The starting design was a 74-residue helical minibinder against ribosomal RNA small subunit methyltransferase A from Acinetobacter baylyi. All structures and binding effects described here were computed, not measured.

Starting design: DEEIEYYAELFIKADFDNIGDAIDFAQAMIYELGIENAEKIIEAFDKADIDDERTKEFIELMKAYLKELIEEQE

Target: MEVFMYQINALNPKEEGHKARKRFGQNFLHDQRVIAKIVRSVNPRPGDNVVEIGPGLAALTSPLIGECDALTVVELDRDLAAGLPDRVPHPERLTIVEADALKYDFSQLATQESPLRVVGNLPYNISTPLLFHLLEFGDKVKDMHFMLQKEVVDRITAEPNTKEYGRLSVMIQYFCQPTFLFEVPAGAFNPPPKVTSAVFRLVPYKEKPIVAKDEKALSRLVGHVFTQRRKTLRNSLKGMLADDAFDKAGIDPMARPETLTLAQFVALSDQMVP

The predicted pose of the binder on its target:
């Protein structure tokens, strides 16, 4: 049953009009009160190094550029990028990077004194790879404000012992502090989407409060156990850990992965490192 | 290559009880393996002999997702 919902969403864009609708969220934000709320949540200030990913038709770009001395946008669609100066006030403040945000080296936009403030209405289908790509830039990113489907935001912000808690929760929260900000009603878009959206903030840690010995080991451990959420850690990790790993980490081998805190996952992953 | 086969086999052997876990794993695969390897991932899925209908449904959804990503690179 659940598979059909994602199949419908991924495969069947029925929109007339702009050819690149999938990459721009398929539904265009138009509600000025929601737009104002997003901009207030970002709270851009003169001198901030603001980067918008996927400006689309400039719904957020226009009010953002009005609050900034300069605004950089990263836009894959050449036609949309070419049209942006005509859609915004203060086009002299606008810098356009025609690039795939998944591959772009965002460190080129940051300086020691001027870390990035990232904003975007993210495409559903590449949201997670894009978030992790941005997190690779570490302290060069001051904060990020995104809009995504509410179910994705719920998984990003989830606490242990909830149904939303999973790999995305653990791995995002390892790198940054997420904050759920507000829901965005379907009526805020044209056409209205079938699902609710939400706005959230990610603040990368300056110093991670918990540091794994090997972040790849952490990622593999977490990814593995959430493919078998209903199994105990002992059963799901059979043959991957030394016999005493659970004792050394202080972890109940009969626990399910959804019950472990980030600190507990890190402690367990450290037992995978020689 | 070996890492592609590892993630593909893990997805095939997974017992996802909710779609969120499956999507999170699929997007993690793309982040770890790179979008340029999407066709190789599809090939790994096509080689697999899968008898479980629920797993077949997830594999078809994942393949459709990967094909969409390939199209958007152009």
């Amino acid at each position: 049953m659940e598979v059909f919902m994602y199949q419908i969403n991924a495969l069947n864009p029925k929109e007339e009009g702009h050819k690149a609708r999938k990459r721009f969220g398929q539904n265009f934000l138009h509600d000025q009160r929601v737009i104002a709320k997003i901009v207030r949540s970002v709270n851009p200030r003169p001198g901030d190094n603001v980067v918008e990913i996927g400006p689309g038709l400039a719904a957020l770009t226009s009010p953002l550029i009005g609050e900034c001395d300069a605004l950089t946008v990263v836009e894959l669609d050449r036609d949309l990028a070419a049209g942006l100066p005509d859609r915004v006030p203060h086009p002299e403040r606008l810098t356009i990077v025609e690039a795939d945000a998944l591959k772009y080296d965002f460190s080129q936009l940051a300086t020691q004194e001027s870390p990035l403030r990232v904003v975007g209405n993210l495409p559903y289908n590449i949201s997670t790879p894009l978030l992790f790509h941005l997190l690779e830039f570490g302290d060069k990113v001051k904060d990020m404000h995104f809009m995504l489907q509410k179910e994705v935001v719920d998984r990003i912000t989830a606490e242990p012992n909830t149904k939303e808690y999973g790999r995305l929760s653990v791995m995002i929260q390892y790198f940054c502090q997420p904050t759920f900000l507000f829901e965005v009603p379907a009526g805020a878009f044209n056409p209205p989407p079938k699902v609710t959206s939400a706005v959230f903030r990610l603040v990368p840690y300056k110093e991670k409060p918990i540091v794994a010995k090997d972040e790849k080991a952490l990622s593999r451990l977490v990814g593995h156990v959430f493919t078998q959420r209903r199994k105990t850690l002992r059963n799901s990790l059979k043959g991957m850990l030394a016999d005493d790993a659970f004792d050394k980490a202080g972890i109940d081998p009969m626990a399910r992965p959804e019950t472990l805190t980030l600190a507990q996952f890190v402690a367990l992953s450290d037992q995978m490192v020689p | 290559d070996e890492e592609i086969e590892y993630y593909a086999e893990l997805f095939i052997k997974a017992d996802f009880d909710n779609i969120g876990d499956a999507i999170d794993f699929a997007q993690a695969m793309i982040y770890e393996l790179g979008i340029e390897n999407a066709e190789k991932i599809i090939e790994a899925f096509d080689k697999a002999d899968i008898d479980d209908e629920r797993t077949k449904e997830f594999i078809e959804l994942m393949k459709a997702y990967l094909k969409e990503l390939i199209e958007e690179q152009e």

Binder helix 2 supplied much of the interface: its D21 and D24 formed salt bridges with target R229 and R155, while its Q27, I30 and Y31 gathered around target P129. Helix 1 and the following loop lay against target T227, and helix 4 reached target N125. This design served as the current lead until a mutant improved on it.

The first mutant was Q27S+E68G. Binder Q27 had hydrogen-bonded to target N125 and T128, while E68 grazed target K22. The edits rendered the binder less potent in predicted binding. No reliable pose emerged, but serine may have been too short for those bonds, and glycine may have loosened helix 4.

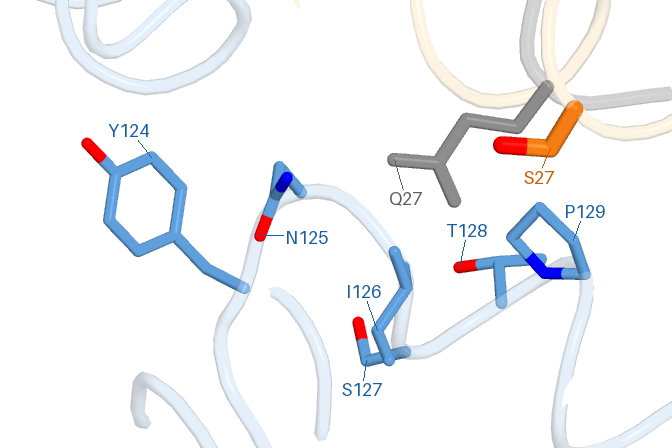
Q27S beside target Y124 to P129, with the old side chain gray, the new one orange and target residues blue. Throughout, dashed lines are the polar contacts of just the one model drawn; the text follows the consensus of the predictions, so the two can differ.

I19K+E68Q changed residues that only brushed target V3 and K22. This mutant was expected to bind less avidly than the current lead. Binder Q68 met target Q7, but the new lysine found no steady partner, and packing against target R155 and E136 was lost, perhaps outweighing a new salt bridge from binder E71.

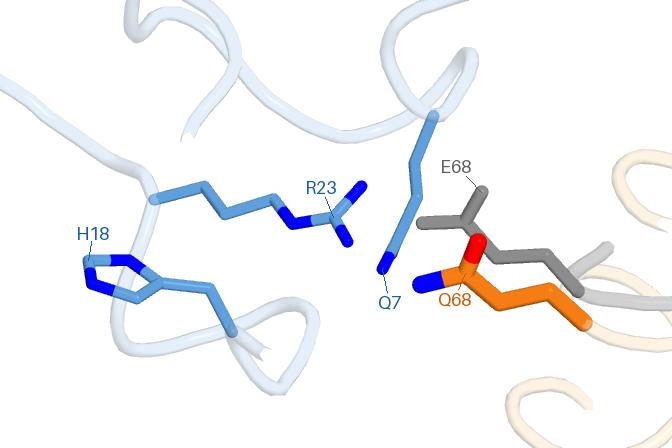
E68Q near target Q7, H18 and R23, with the old binder overlaid on the new pose.

In I30A+F58L, the isoleucine had rested on target P129, while the phenylalanine had no steady target contact. With these edits introduced, predicted affinity fell sharply. The mutant could not be placed reliably; smaller side chains may have left gaps at the interface or within the binder.

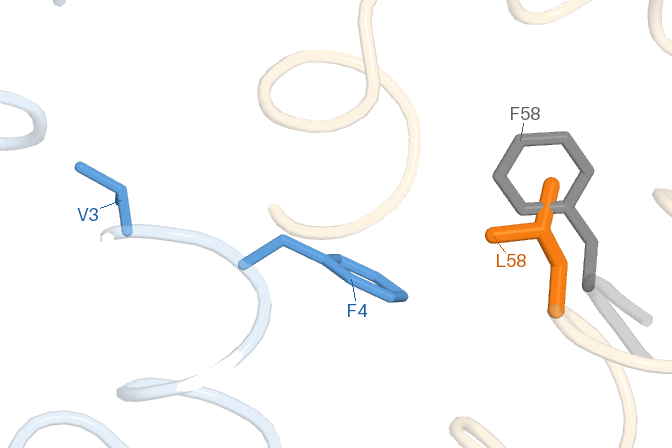
F58L near target V3 and F4.

D24E+L69F altered the aspartate lying against target R155 and L168, and a leucine skimming target N125 and I126. In the model, the pair seemed highly unfavorable to binding and gave no trustworthy pose. Glutamate kept the charge, so its extra length or the phenylalanine's bulk may have been the problem.

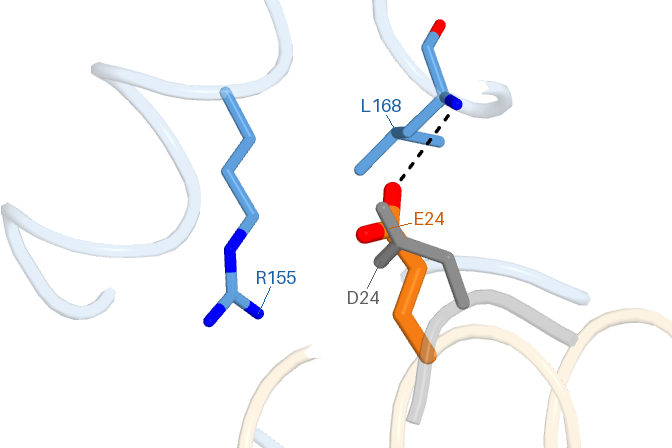
D24E beside target R155 and L168.

I19Y+D21V replaced a light contact with target V3 and the salt-bridge partner of target R229. The mutant was predicted to engage the target far less tightly than the current lead. Its placement was uncertain, though valine could not have supplied the charge that suited the arginine.

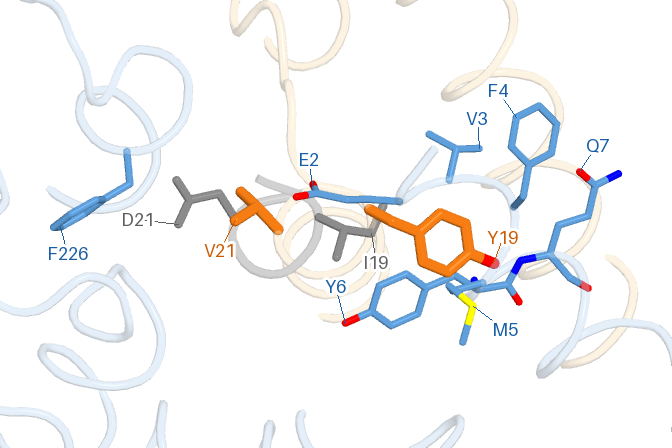
I19Y+D21V overlaid on the earlier pose, near target V3, F4, Q7 and F226.

In A14I+I19N, the loop alanine had sat against target T227 and the isoleucine near target V3. Carrying both edits, the binder formed a much weaker computed interaction than the current lead. No dependable structure showed why, but isoleucine may have crowded the loop.

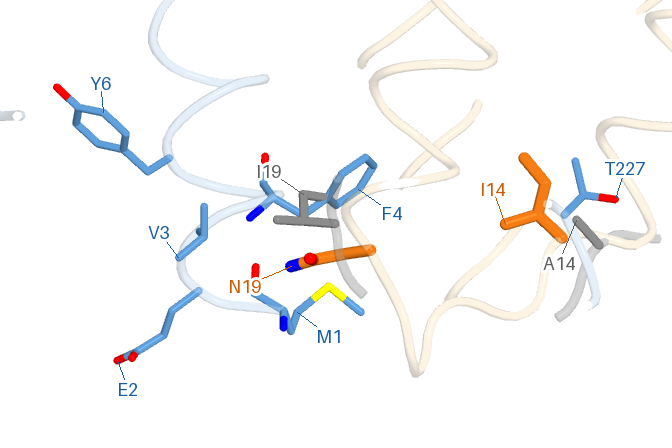
A14I+I19N with target T227, V3 and F4.

L10E+I30V changed a leucine lying against target H224 and T227, and the isoleucine on target P129. The edits rendered the binder far more potent in predicted binding, and this mutant became the current lead. Binder E10 hydrogen-bonded to target H224, V30 kept the proline contact, and Q27 traded a bond to the backbone of target T128 for one to that of Y124. A polar partner plausibly suited the histidine better, although neither edit was tested alone.

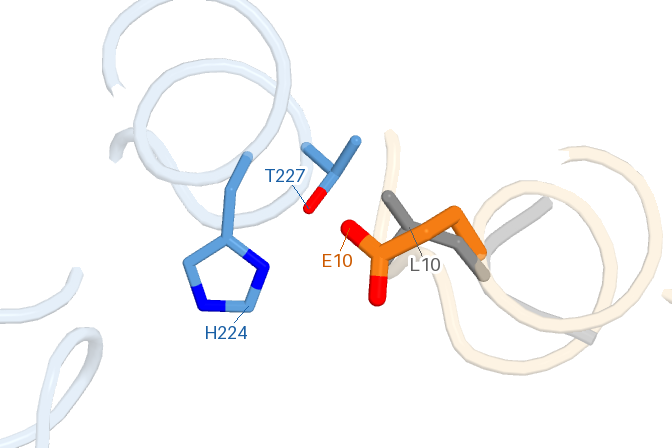
L10E beside target H224 and T227.

E10V+D21F exchanged the acidic partners of target H224 and R229. This mutant was expected to bind far less avidly than the current lead. It had no settled pose, and neither hydrophobic replacement could have preserved the polar bonds.

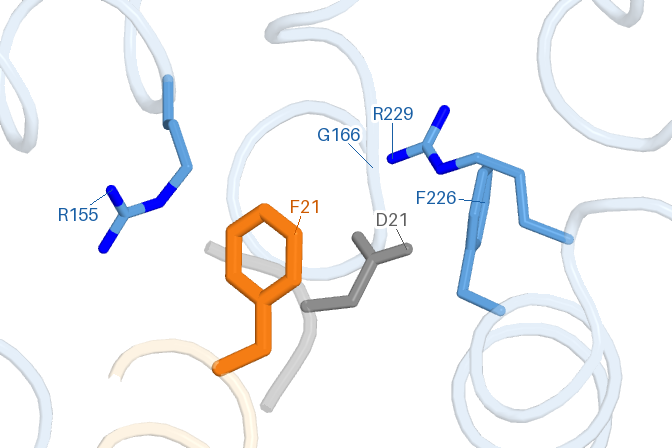
D21F overlaid on the earlier pose, near target R155, F226 and R229.

Y65L+E72D edited helix 4, where the tyrosine touched target L11 and bonded to the backbone of target N125, and the glutamate lay against target K22 and R23. Predicted affinity fell steeply. Binder L65 kept only the leucine contact, D72 had no steady partner, and Q27 lost its backbone bonds to the target. Both shorter side chains probably lacked the necessary reach.

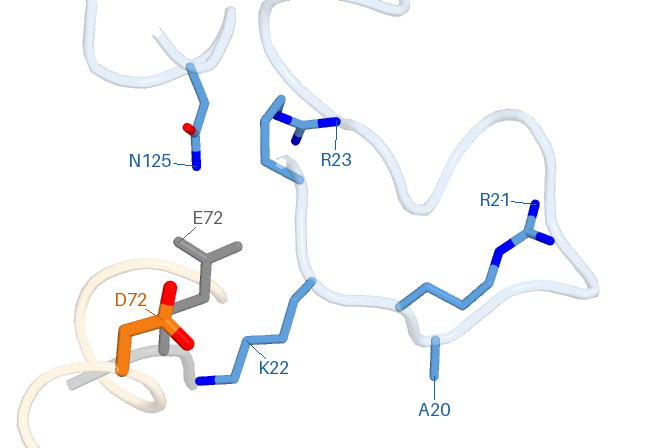
E72D near target K22, R23 and N125.

D21V+Y31M replaced the partner of target R229 and a tyrosine that covered target P129 and F132 while hydrogen-bonding to E136. The pair appeared strongly unfavorable to modelled binding. No clear pose resulted, but the loss of a charge, a ring and a hydroxyl offered a likely explanation.

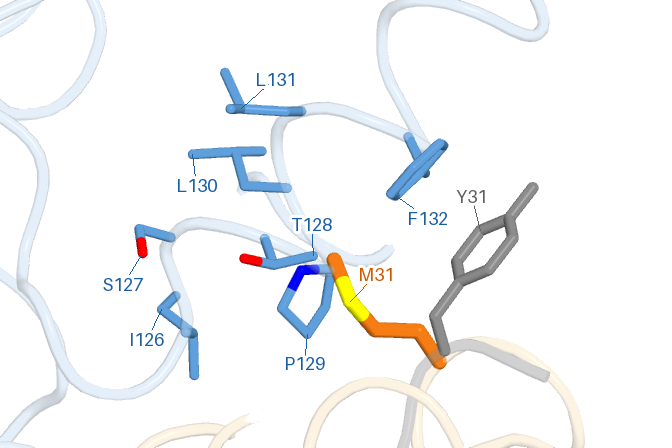
Y31M overlaid on the earlier pose, beside target I126 to F132.

In F16I+F58Y, the two phenylalanines had touched target T227 and F4, respectively. The mutant was predicted to engage the target much less tightly than the current lead. Its contacts could not be established, leaving the cause open.

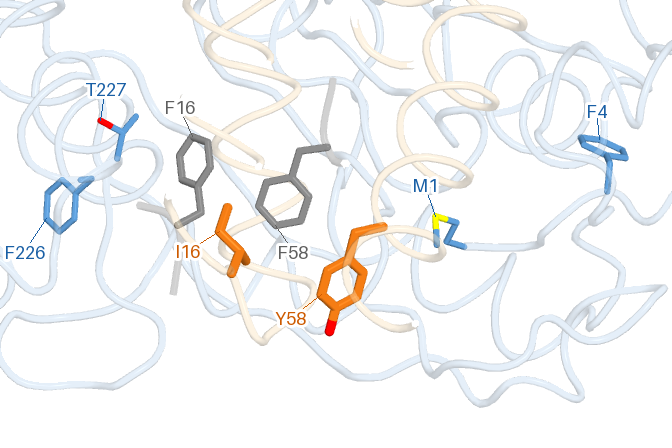
F16I+F58Y with target F4, F226 and T227.

Y31T+E32D changed the tyrosine over target P129, F132 and E136, and a glutamate paired with target R167. Carrying these edits, the binder formed a far weaker computed interaction than the current lead. The pose was unresolved; threonine was probably too small to cover that patch, and aspartate may have fallen short of the arginine.

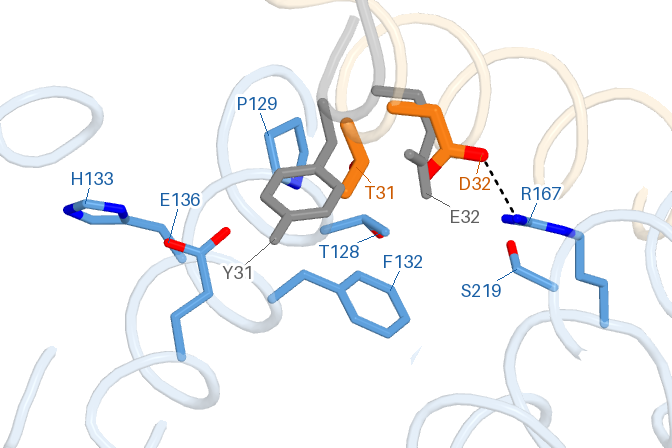
Y31T+E32D near target P129, F132, E136 and R167.

D15M+E32D altered the salt-bridge partners of target R230 and R167. The edits rendered the binder less potent in predicted binding. Binder M15 kept the backbone hydrogen bond to target T227, but both salt bridges vanished, which likely explained the decline.

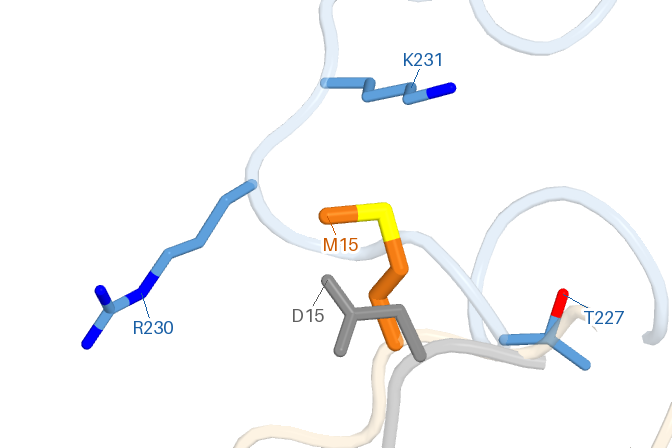
D15M beside target T227, R230 and K231.

I19L+A28M changed an isoleucine now resting on target F4 and Q7, and an alanine against target R167. This mutant was expected to bind more avidly than the current lead, and it took over that role. Binder L19 additionally reached target I8, and M28 extended to target T128 and F132, although binder E32 lost its salt bridge. Fuller hydrophobic packing from either edit, or both, may have outweighed that loss.

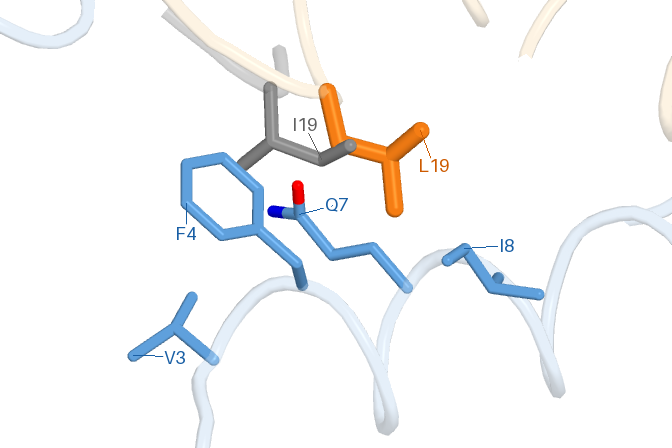
I19L among target V3, F4, Q7 and I8.

L19F+F25W enlarged the leucine on target F4, Q7 and I8, and the phenylalanine on target T227. With these edits introduced, predicted affinity fell. Binder F19 no longer met target I8, W25 made only glancing contacts, and M28 slipped off target T128, suggesting that the bulkier side chains fitted poorly.

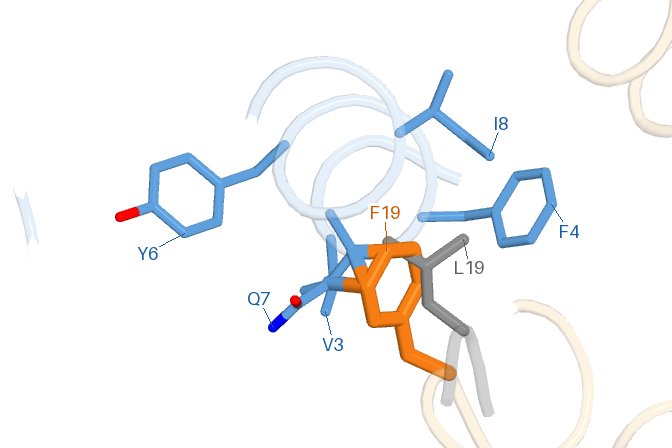
L19F near target F4, Q7 and I8.

The best design overall carried L10E+I19L+A28M+I30V. It had a confidently modelled interface and was predicted to bind far better than the starting design.

Final design: DEEIEYYAEEFIKADFDNLGDAIDFAQMMVYELGIENAEKIIEAFDKADIDDERTKEFIELMKAYLKELIEEQE

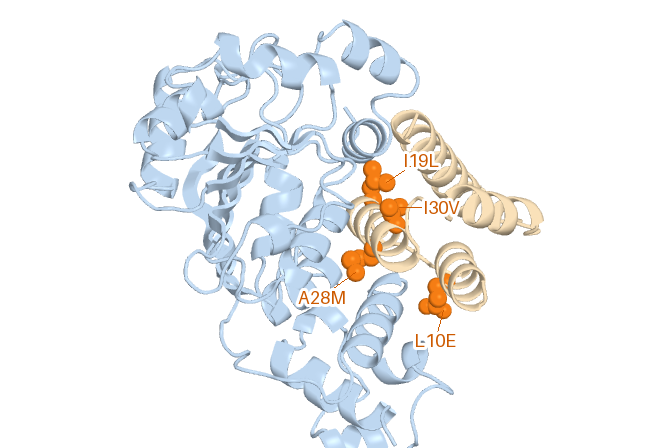
The final complex, with the target pale blue, the binder pale orange and the side chains that differ from the start as orange spheres.

The predictions favored a binder with acidic side chains facing this target's histidine and arginines: E10 for target H224, and D17, D21 and D24 for target R230, R229 and R155. They also favored keeping binder Q27, Y31 and Y65 for hydrogen bonds around target Y124 to T128 and at E136, with binder A14, F16 and F25 against target T227. Medium-sized hydrophobic residues suited the remaining patches: L19 on target F4 and I8, M28 on target F132, and V30 on target P129.

Because the edits came in pairs, lessons about single positions remained inferences. Within that limit, the predictions disfavored hydrophobic replacements for binder D21, shorter side chains at 27, 31 or 65, polar or aromatic residues at 19, and extra bulk at 14 or 25.